The surface covered here belongs to the N(2)-fixation sustaining protein CowN, a bacterial protein. It combines a helical face, where aromatic rings lie among charged and polar side chains, with a neighboring loop rich in proline and glycine. The binder is a nanobody, a single antibody domain that reaches its target mainly through three variable loops, CDR1 to CDR3. Every structure described is a model, and every effect on binding is a computed estimate that no experiment has tested.

Target sequence: MTRPNLHPDAANARYISFKDLDCDGNARLVMNLIEEFTADPAQKSPFWDYFLGKRNPKSGPKPDDLFLIHANINQIRELFEECGDDEAQDLLTWVEEACC
Starting binder sequence: QVQLQESGGGLVQAGGSLRLSCAASGSIFSLNAVDWDRQAPGKQRELVATIFEDGSTNYADSVKGRFTISRDNAKNTVYLQMNSLKPEDTAVYYCNAFVETEAGEEEMYWGQGTQVTVSS

Co-folded model of the target and the binder:
Amino acid sequence: MTRPNLHPDAANARYISFKDLDCDGNARLVMNLIEEFTADPAQKSPFWDYFLGKRNPKSGPKPDDLFLIHANINQIRELFEECGDDEAQDLLTWVEEACC
Amino acid sequence: QVQLQESGGGLVQAGGSLRLSCAASGSIFSLNAVDWDRQAPGKQRELVATIFEDGSTNYADSVKGRFTISRDNAKNTVYLQMNSLKPEDTAVYYCNAFVETEAGEEEMYWGQGTQVTVSS
């Protein structure tokens, strides 16, 4: 799997922006990145279908994004490492460390 | 339409055991994954255990060695065997299931929960 290099200005702006967001905002950014990376057919798997399905259940309470991220932190880290996105990995580390 | 029904909760003394069941009914081709979550009053929801269609499992560290998740595909039922129960295990336990329907859709369902109370 490959990801195009980020434009330097976009990488800097995104990195600064996520440090200005709270835990819920940064959790949403993590979820958006997961959706982006798993849209690549090379990253499709039963696990990612299951994970994304939990976010939008047909019945019952909708779990918050922080719960889903912390419950699956190792799988998300592996995805972000495989995609080679250093900003995504930094964001995930921030959420893991600051948003217990 | 799919429905999940949890059962098997109740009051038990510390050190005791309970077996929870999550029975899925409706137009189900396959239970692709089933979780047990729990939530105690005033606490955040916690993922306890997951079982996938291939039989692989994951457990929260707080329950490893004490809880066992298993499935019976013929009955569309998933079990949580809870041994060596502690007062800290007191919570409402919810099953949730990622289901492939007979129409080929993949959908996520949650049950209504079953209370487990562990007295000291």

Residues are numbered sequentially along each chain. In the starting model, the target's Tyr50 was the hub of the helical face. The binder's Ala33 and Asp35 in CDR1, Phe52 in CDR2 and Phe98 in CDR3 all packed against it. Asp35 also hydrogen-bonded to Tyr50 and formed a salt bridge with the target's Lys54. On the loop side, the binder's Glu107 paired with the target's Lys58, Tyr109 packed on that same lysine, and Trp110 lay against Pro57 and Gly60. The framework residues Asp37, Arg45 and Leu47 touched the target's Phe67. This starting design was the first template, and each swap was made on the best design so far.

Trial 1 was Tyr109Leu, near the end of CDR3. It ranked worse, and the template was kept. Tyr109 had packed on the target's Lys58, whereas the model could not place Leu109 with confidence. Leucine is greasy but lacks an aromatic ring, and that may have made it a poorer partner for the lysine.

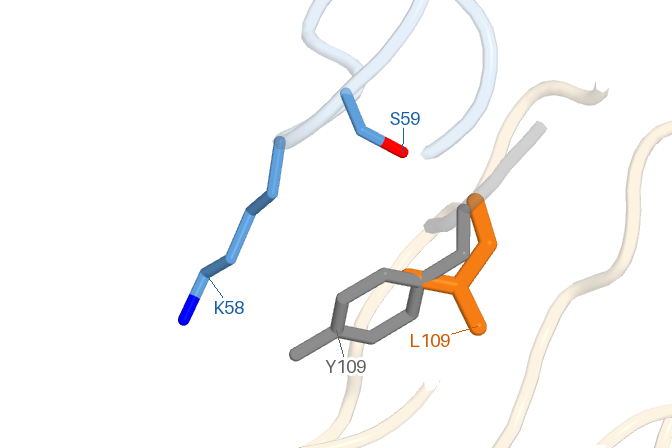
Close-up of Tyr109Leu, with the old side chain in gray, the new one in orange and the target's Lys58 and Ser59 in blue. These views use one predicted model apiece and draw its polar contacts as dashes; the text counts only contacts that most of the models share.

Trial 2 was Phe98Tyr, in CDR3. Predicted binding was about the same, so the template did not change. Phe98 had packed on the target's Asp49 and Tyr50. The position of Tyr98 was uncertain, but it keeps the aromatic ring and adds only a hydroxyl, which may be why little changed.

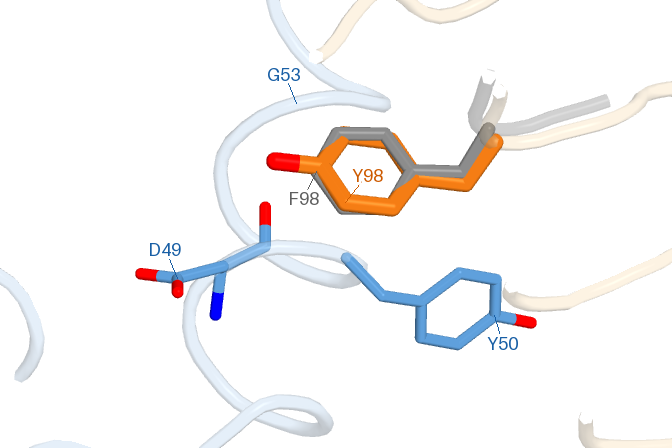
Close-up of Phe98Tyr, with the target's Asp49, Tyr50 and Gly53.

Trial 3 returned to position 109 with Tyr109Gly. Predicted binding was weaker, and the swap was dropped. Glycine has no side chain to replace the tyrosine's packing on the target's Lys58, and its own placement was unclear. Together with the leucine result, this suggested that the tyrosine was contributing something in this template.

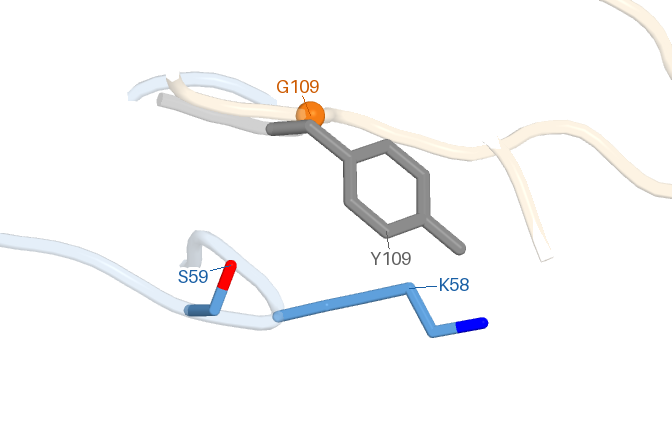
Close-up of Tyr109Gly, with the target's Lys58 and Ser59.

Trial 4 was Phe98Gly, which was computed to be unfavorable and was not carried forward. The swap removed the whole ring that had rested on the target's Asp49 and Tyr50, and the model gave no reliable position for the glycine. The likely cost was lost hydrophobic contact, since tyrosine, which keeps the bulk, had held its rank here.

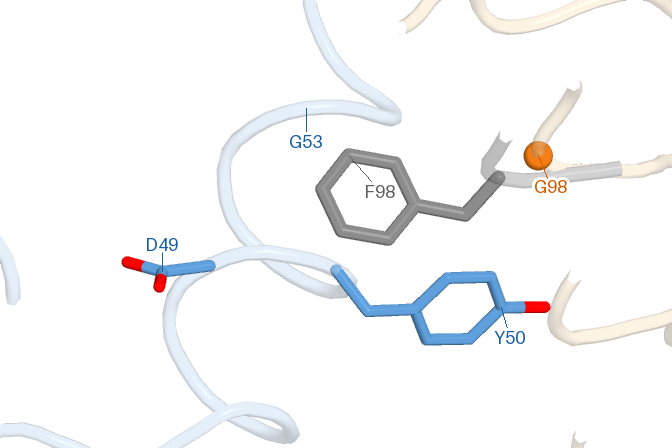
Close-up of Phe98Gly, with the target's Asp49, Tyr50 and Gly53.

Trial 5 was Asp35Thr, in CDR1. The variant ranked lower, leaving the template as it was. Asp35 had packed on and hydrogen-bonded to the target's Tyr50 while forming a salt bridge with Lys54. Threonine carries no charge, so it could not have kept that salt bridge, and the model did not settle on a pose for it.

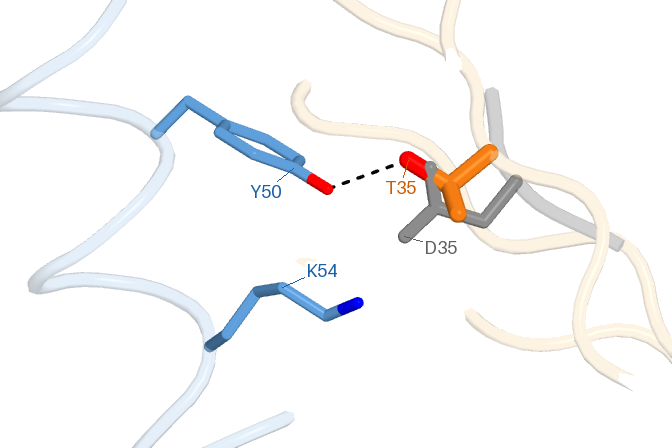
Close-up of Asp35Thr, with the target's Tyr50 and Lys54.

Trial 6 was Phe52Met, in CDR2. It made no real difference to the ranking, and the template stood. Phe52 had packed on the target's Tyr50. Methionine is also sizeable and hydrophobic, which could explain the even result, though its modelled position was too uncertain to show which contacts it made.

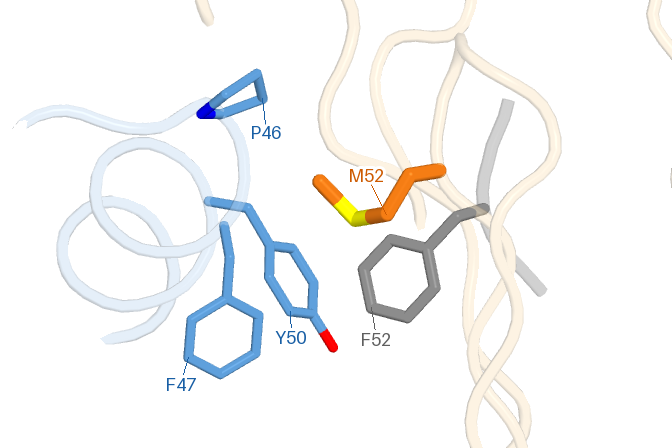
Close-up of Phe52Met, with the target's Pro46, Phe47 and Tyr50.

Trial 7 was Phe52Leu, and again the rank was essentially unchanged, so phenylalanine stayed. Leucine, like methionine, offers a hydrophobic side chain without a ring. Its pose was not dependable either, but the two results together hinted that an aromatic ring was not essential beside the target's Tyr50.

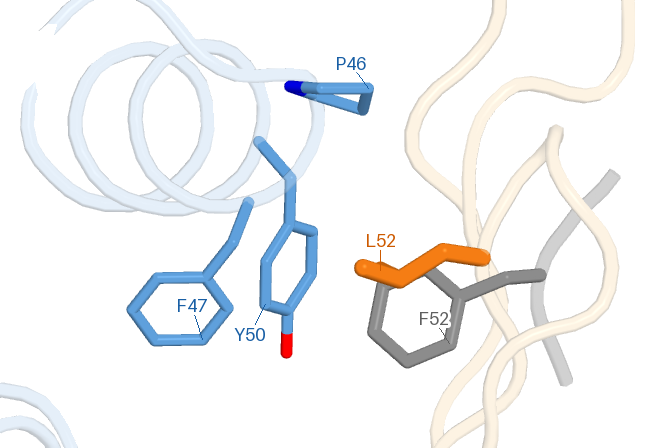
Close-up of Phe52Leu, with the target's Pro46, Phe47 and Tyr50.

Trial 8 was Asp35Ser. It was predicted to bind worse and was set aside. Serine is small and neutral. It can form hydrogen bonds, but it cannot replace a negative charge facing the target's Lys54. No contact with Tyr50 or Lys54 could be confirmed, because the new side chain was not confidently placed.

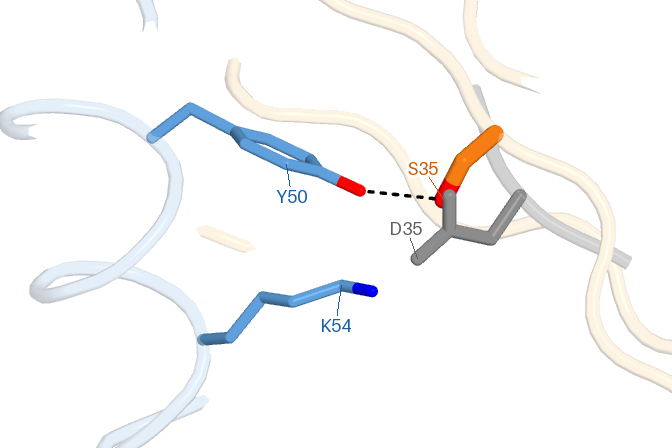
Close-up of Asp35Ser, with the target's Tyr50 and Lys54.

Trial 9 was Phe98Leu, which ranked level with the template and did not replace it. This time the new side chain was clearly placed: Leu98 still packed on the target's Tyr50 but no longer on Asp49. Keeping a hydrophobic contact with Tyr50 may have been enough to hold the rank.

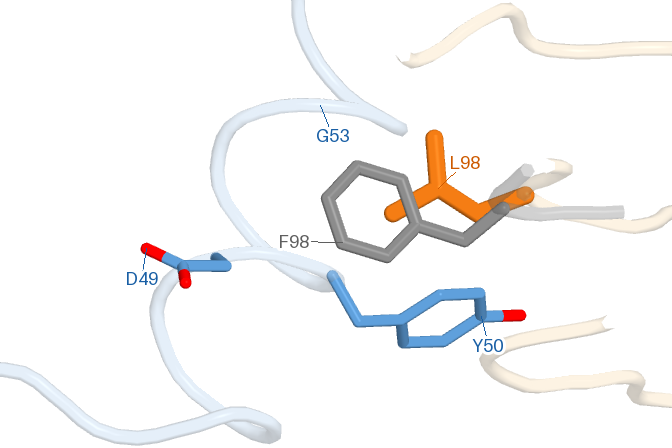
Close-up of Phe98Leu, with the target's Asp49, Tyr50 and Gly53.

Trial 10 was Phe52Asn. Predicted binding was weaker, and the template was retained. Asparagine put a polar group where phenylalanine had packed on the target's Tyr50, and its pose was unresolved. Since methionine and leucine had both held their rank, the loss of hydrophobic character is a reasonable suspect.

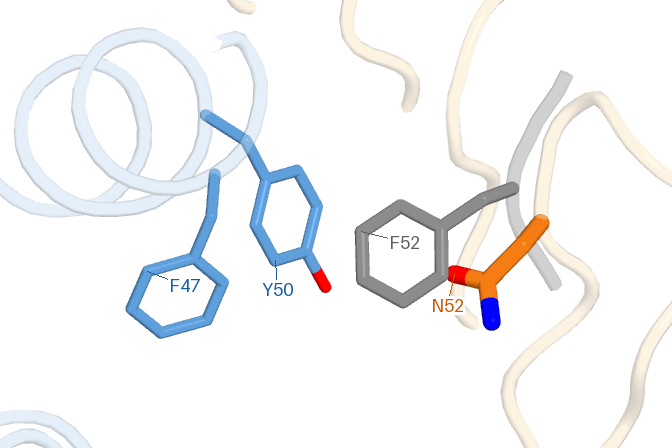
Close-up of Phe52Asn, with the target's Phe47 and Tyr50.

Trial 11 was Glu53Ser, also in CDR2. It scarcely altered the ranking, and the template was left alone. Neither Glu53 nor Ser53 held a steady contact with the target, which fits the neutral result. The model did lose a hydrogen bond from the backbone of the binder's Trp110 to the target's Ser59, with no visible effect on rank.

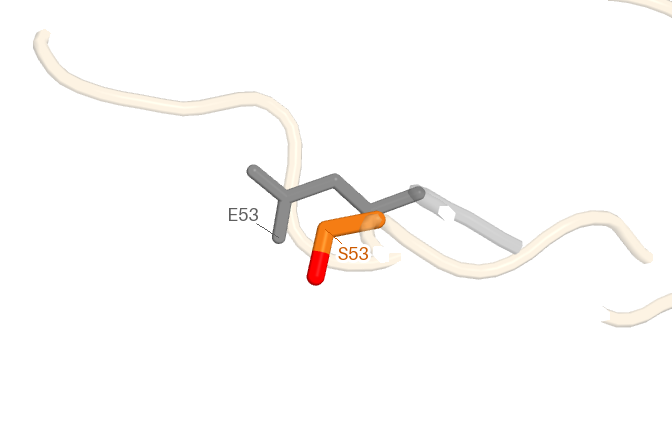
Close-up of Glu53Ser, with no target residue close enough to be drawn.

Trial 12 was Asp35Asn. It ranked worse, and aspartate remained. Asparagine is nearly the same size as aspartate and is still polar, but it is neutral. Its position was uncertain, yet the result agreed with those for threonine and serine: all three lacked the charge that had paired with the target's Lys54.

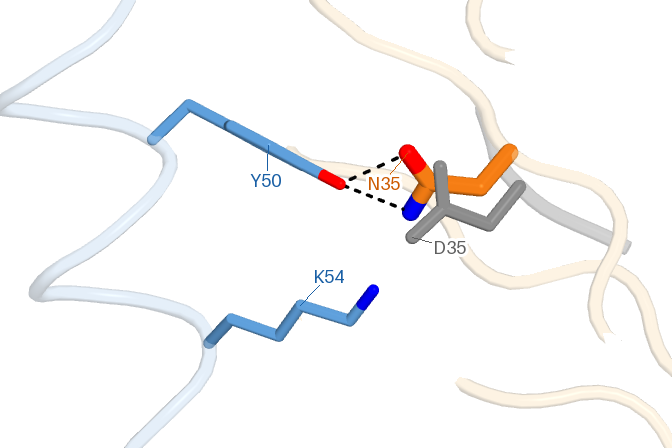
Close-up of Asp35Asn, with the target's Tyr50 and Lys54.

Trial 13 was Glu107Asp, in CDR3. It ranked far better and became the new template. Glu107 had packed on the target's Lys58 and formed a salt bridge with it. The shorter Asp107 still packed there, but now hydrogen-bonded to Ser59 and to the backbone of Lys58 and Ser59. Nearby, the binder's Thr50 gained packing on the target's Tyr50, Phe98 on Gly53 and Trp110 on Pro61. Met108 lost its packing on Gly53 and a backbone hydrogen bond with Lys58, and Tyr109 lost its contact with Lys58. The shorter acid probably suited this loop better, though the wider shifts make it hard to say how much each contact mattered.

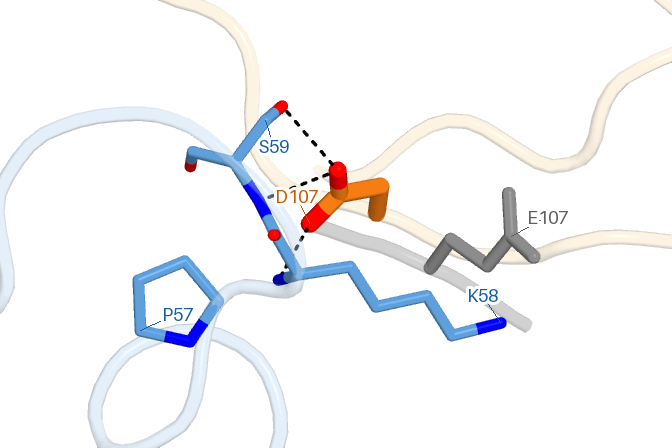
Close-up of Glu107Asp, with the target's Pro57, Lys58 and Ser59.

Trial 14 was Thr50Trp, in CDR2. This design ranked better than the template and took its place. The binder's Thr50 had packed on the target's Tyr50, while Trp50 packed on Phe47 instead. A large aromatic side chain offers far more hydrophobic surface than threonine, a plausible source of the gain.

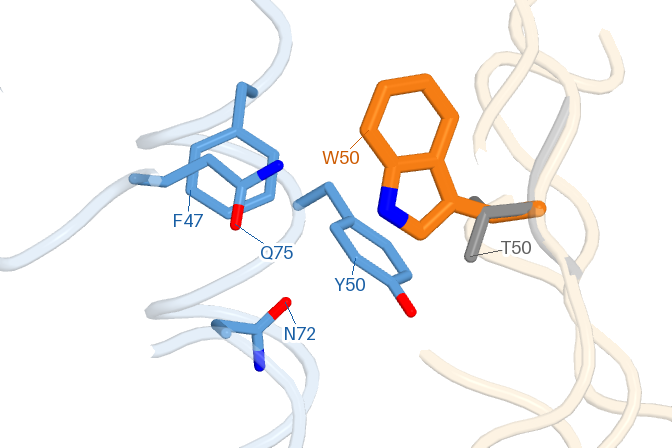
Close-up of Thr50Trp, with the target's Phe47, Tyr50, Asn72 and Gln75.

Trial 15 was Ala33His, in CDR1. It was computed to be strongly unfavorable, ranking far worse, and was not carried forward. Ala33 had packed on the target's Tyr50. Histidine is much bulkier and more polar, so crowding is a possible cause, but no trustworthy pose was available to confirm it.

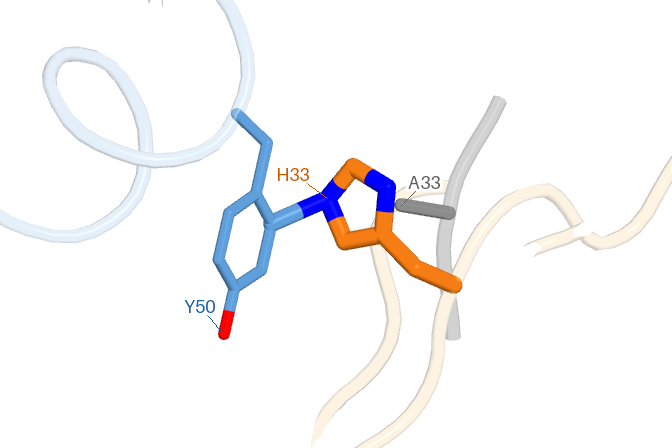
Close-up of Ala33His, with the target's Tyr50.

Trial 16 was Phe52Ile. It ranked better and became the template. Both Phe52 and Ile52 packed on the target's Pro46, Phe47 and Tyr50, so the contacts at position 52 do not explain the gain. The change appeared next door: the binder's Trp50 now also packed on Tyr50 and Gln75 and hydrogen-bonded to Asn72. The smaller isoleucine may have left the tryptophan more room.

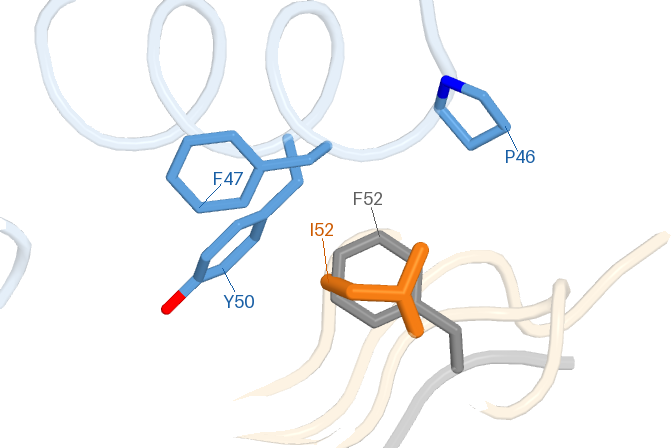
Close-up of Phe52Ile, with the target's Pro46, Phe47 and Tyr50.

The best design overall was therefore the one carrying Glu107Asp + Thr50Trp + Phe52Ile, which ranked far better than the starting design.

Final binder sequence: QVQLQESGGGLVQAGGSLRLSCAASGSIFSLNAVDWDRQAPGKQRELVAWIIEDGSTNYADSVKGRFTISRDNAKNTVYLQMNSLKPEDTAVYYCNAFVETEAGEEDMYWGQGTQVTVSS

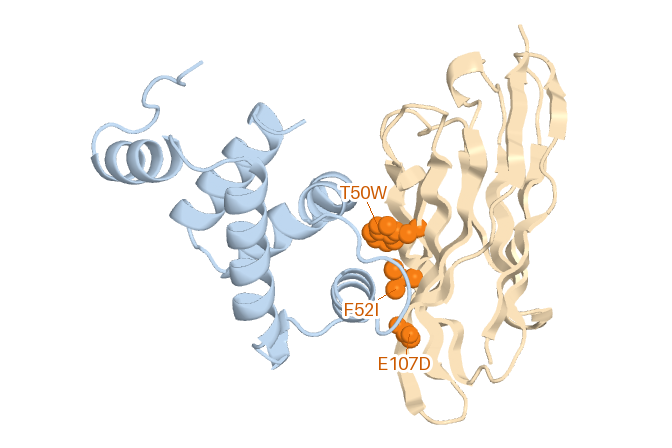
The whole final complex, with the target in pale blue, the binder in pale orange and the side chains that differ from the start as orange spheres.

For this target, the predictions favor a binder that surrounds Tyr50 with hydrophobic side chains and sets acids against the nearby lysines. At position 35, they favor aspartate, which reaches both Tyr50 and Lys54; every neutral replacement ranked worse. Position 33 seems to need a small side chain such as alanine, though only histidine was tried against it.

Position 98 calls for a sizeable hydrophobic or aromatic side chain, since tyrosine and leucine held their rank and glycine did not. Position 52 also wants a hydrophobic residue and disfavors asparagine. Isoleucine ranked better there only with Trp50 already present, so its benefit may depend on that neighbor. At position 50, a broad aromatic side chain is favored, to cover Phe47 and Tyr50 and reach Asn72 and Gln75.

Along the loop, position 107 favors the short acid aspartate, which hydrogen-bonds to the backbone of Lys58. Tyrosine at 109 ranked above leucine and glycine, but those swaps preceded Asp107, after which its contact with Lys58 disappeared, so its present value is uncertain. Trp110, which covers the proline- and glycine-rich stretch, was never varied. Position 53 looked tolerant when serine was tried. Above all, the predictions advise against removing the charge at 35, the bulk at 98 or the hydrophobic character at 52.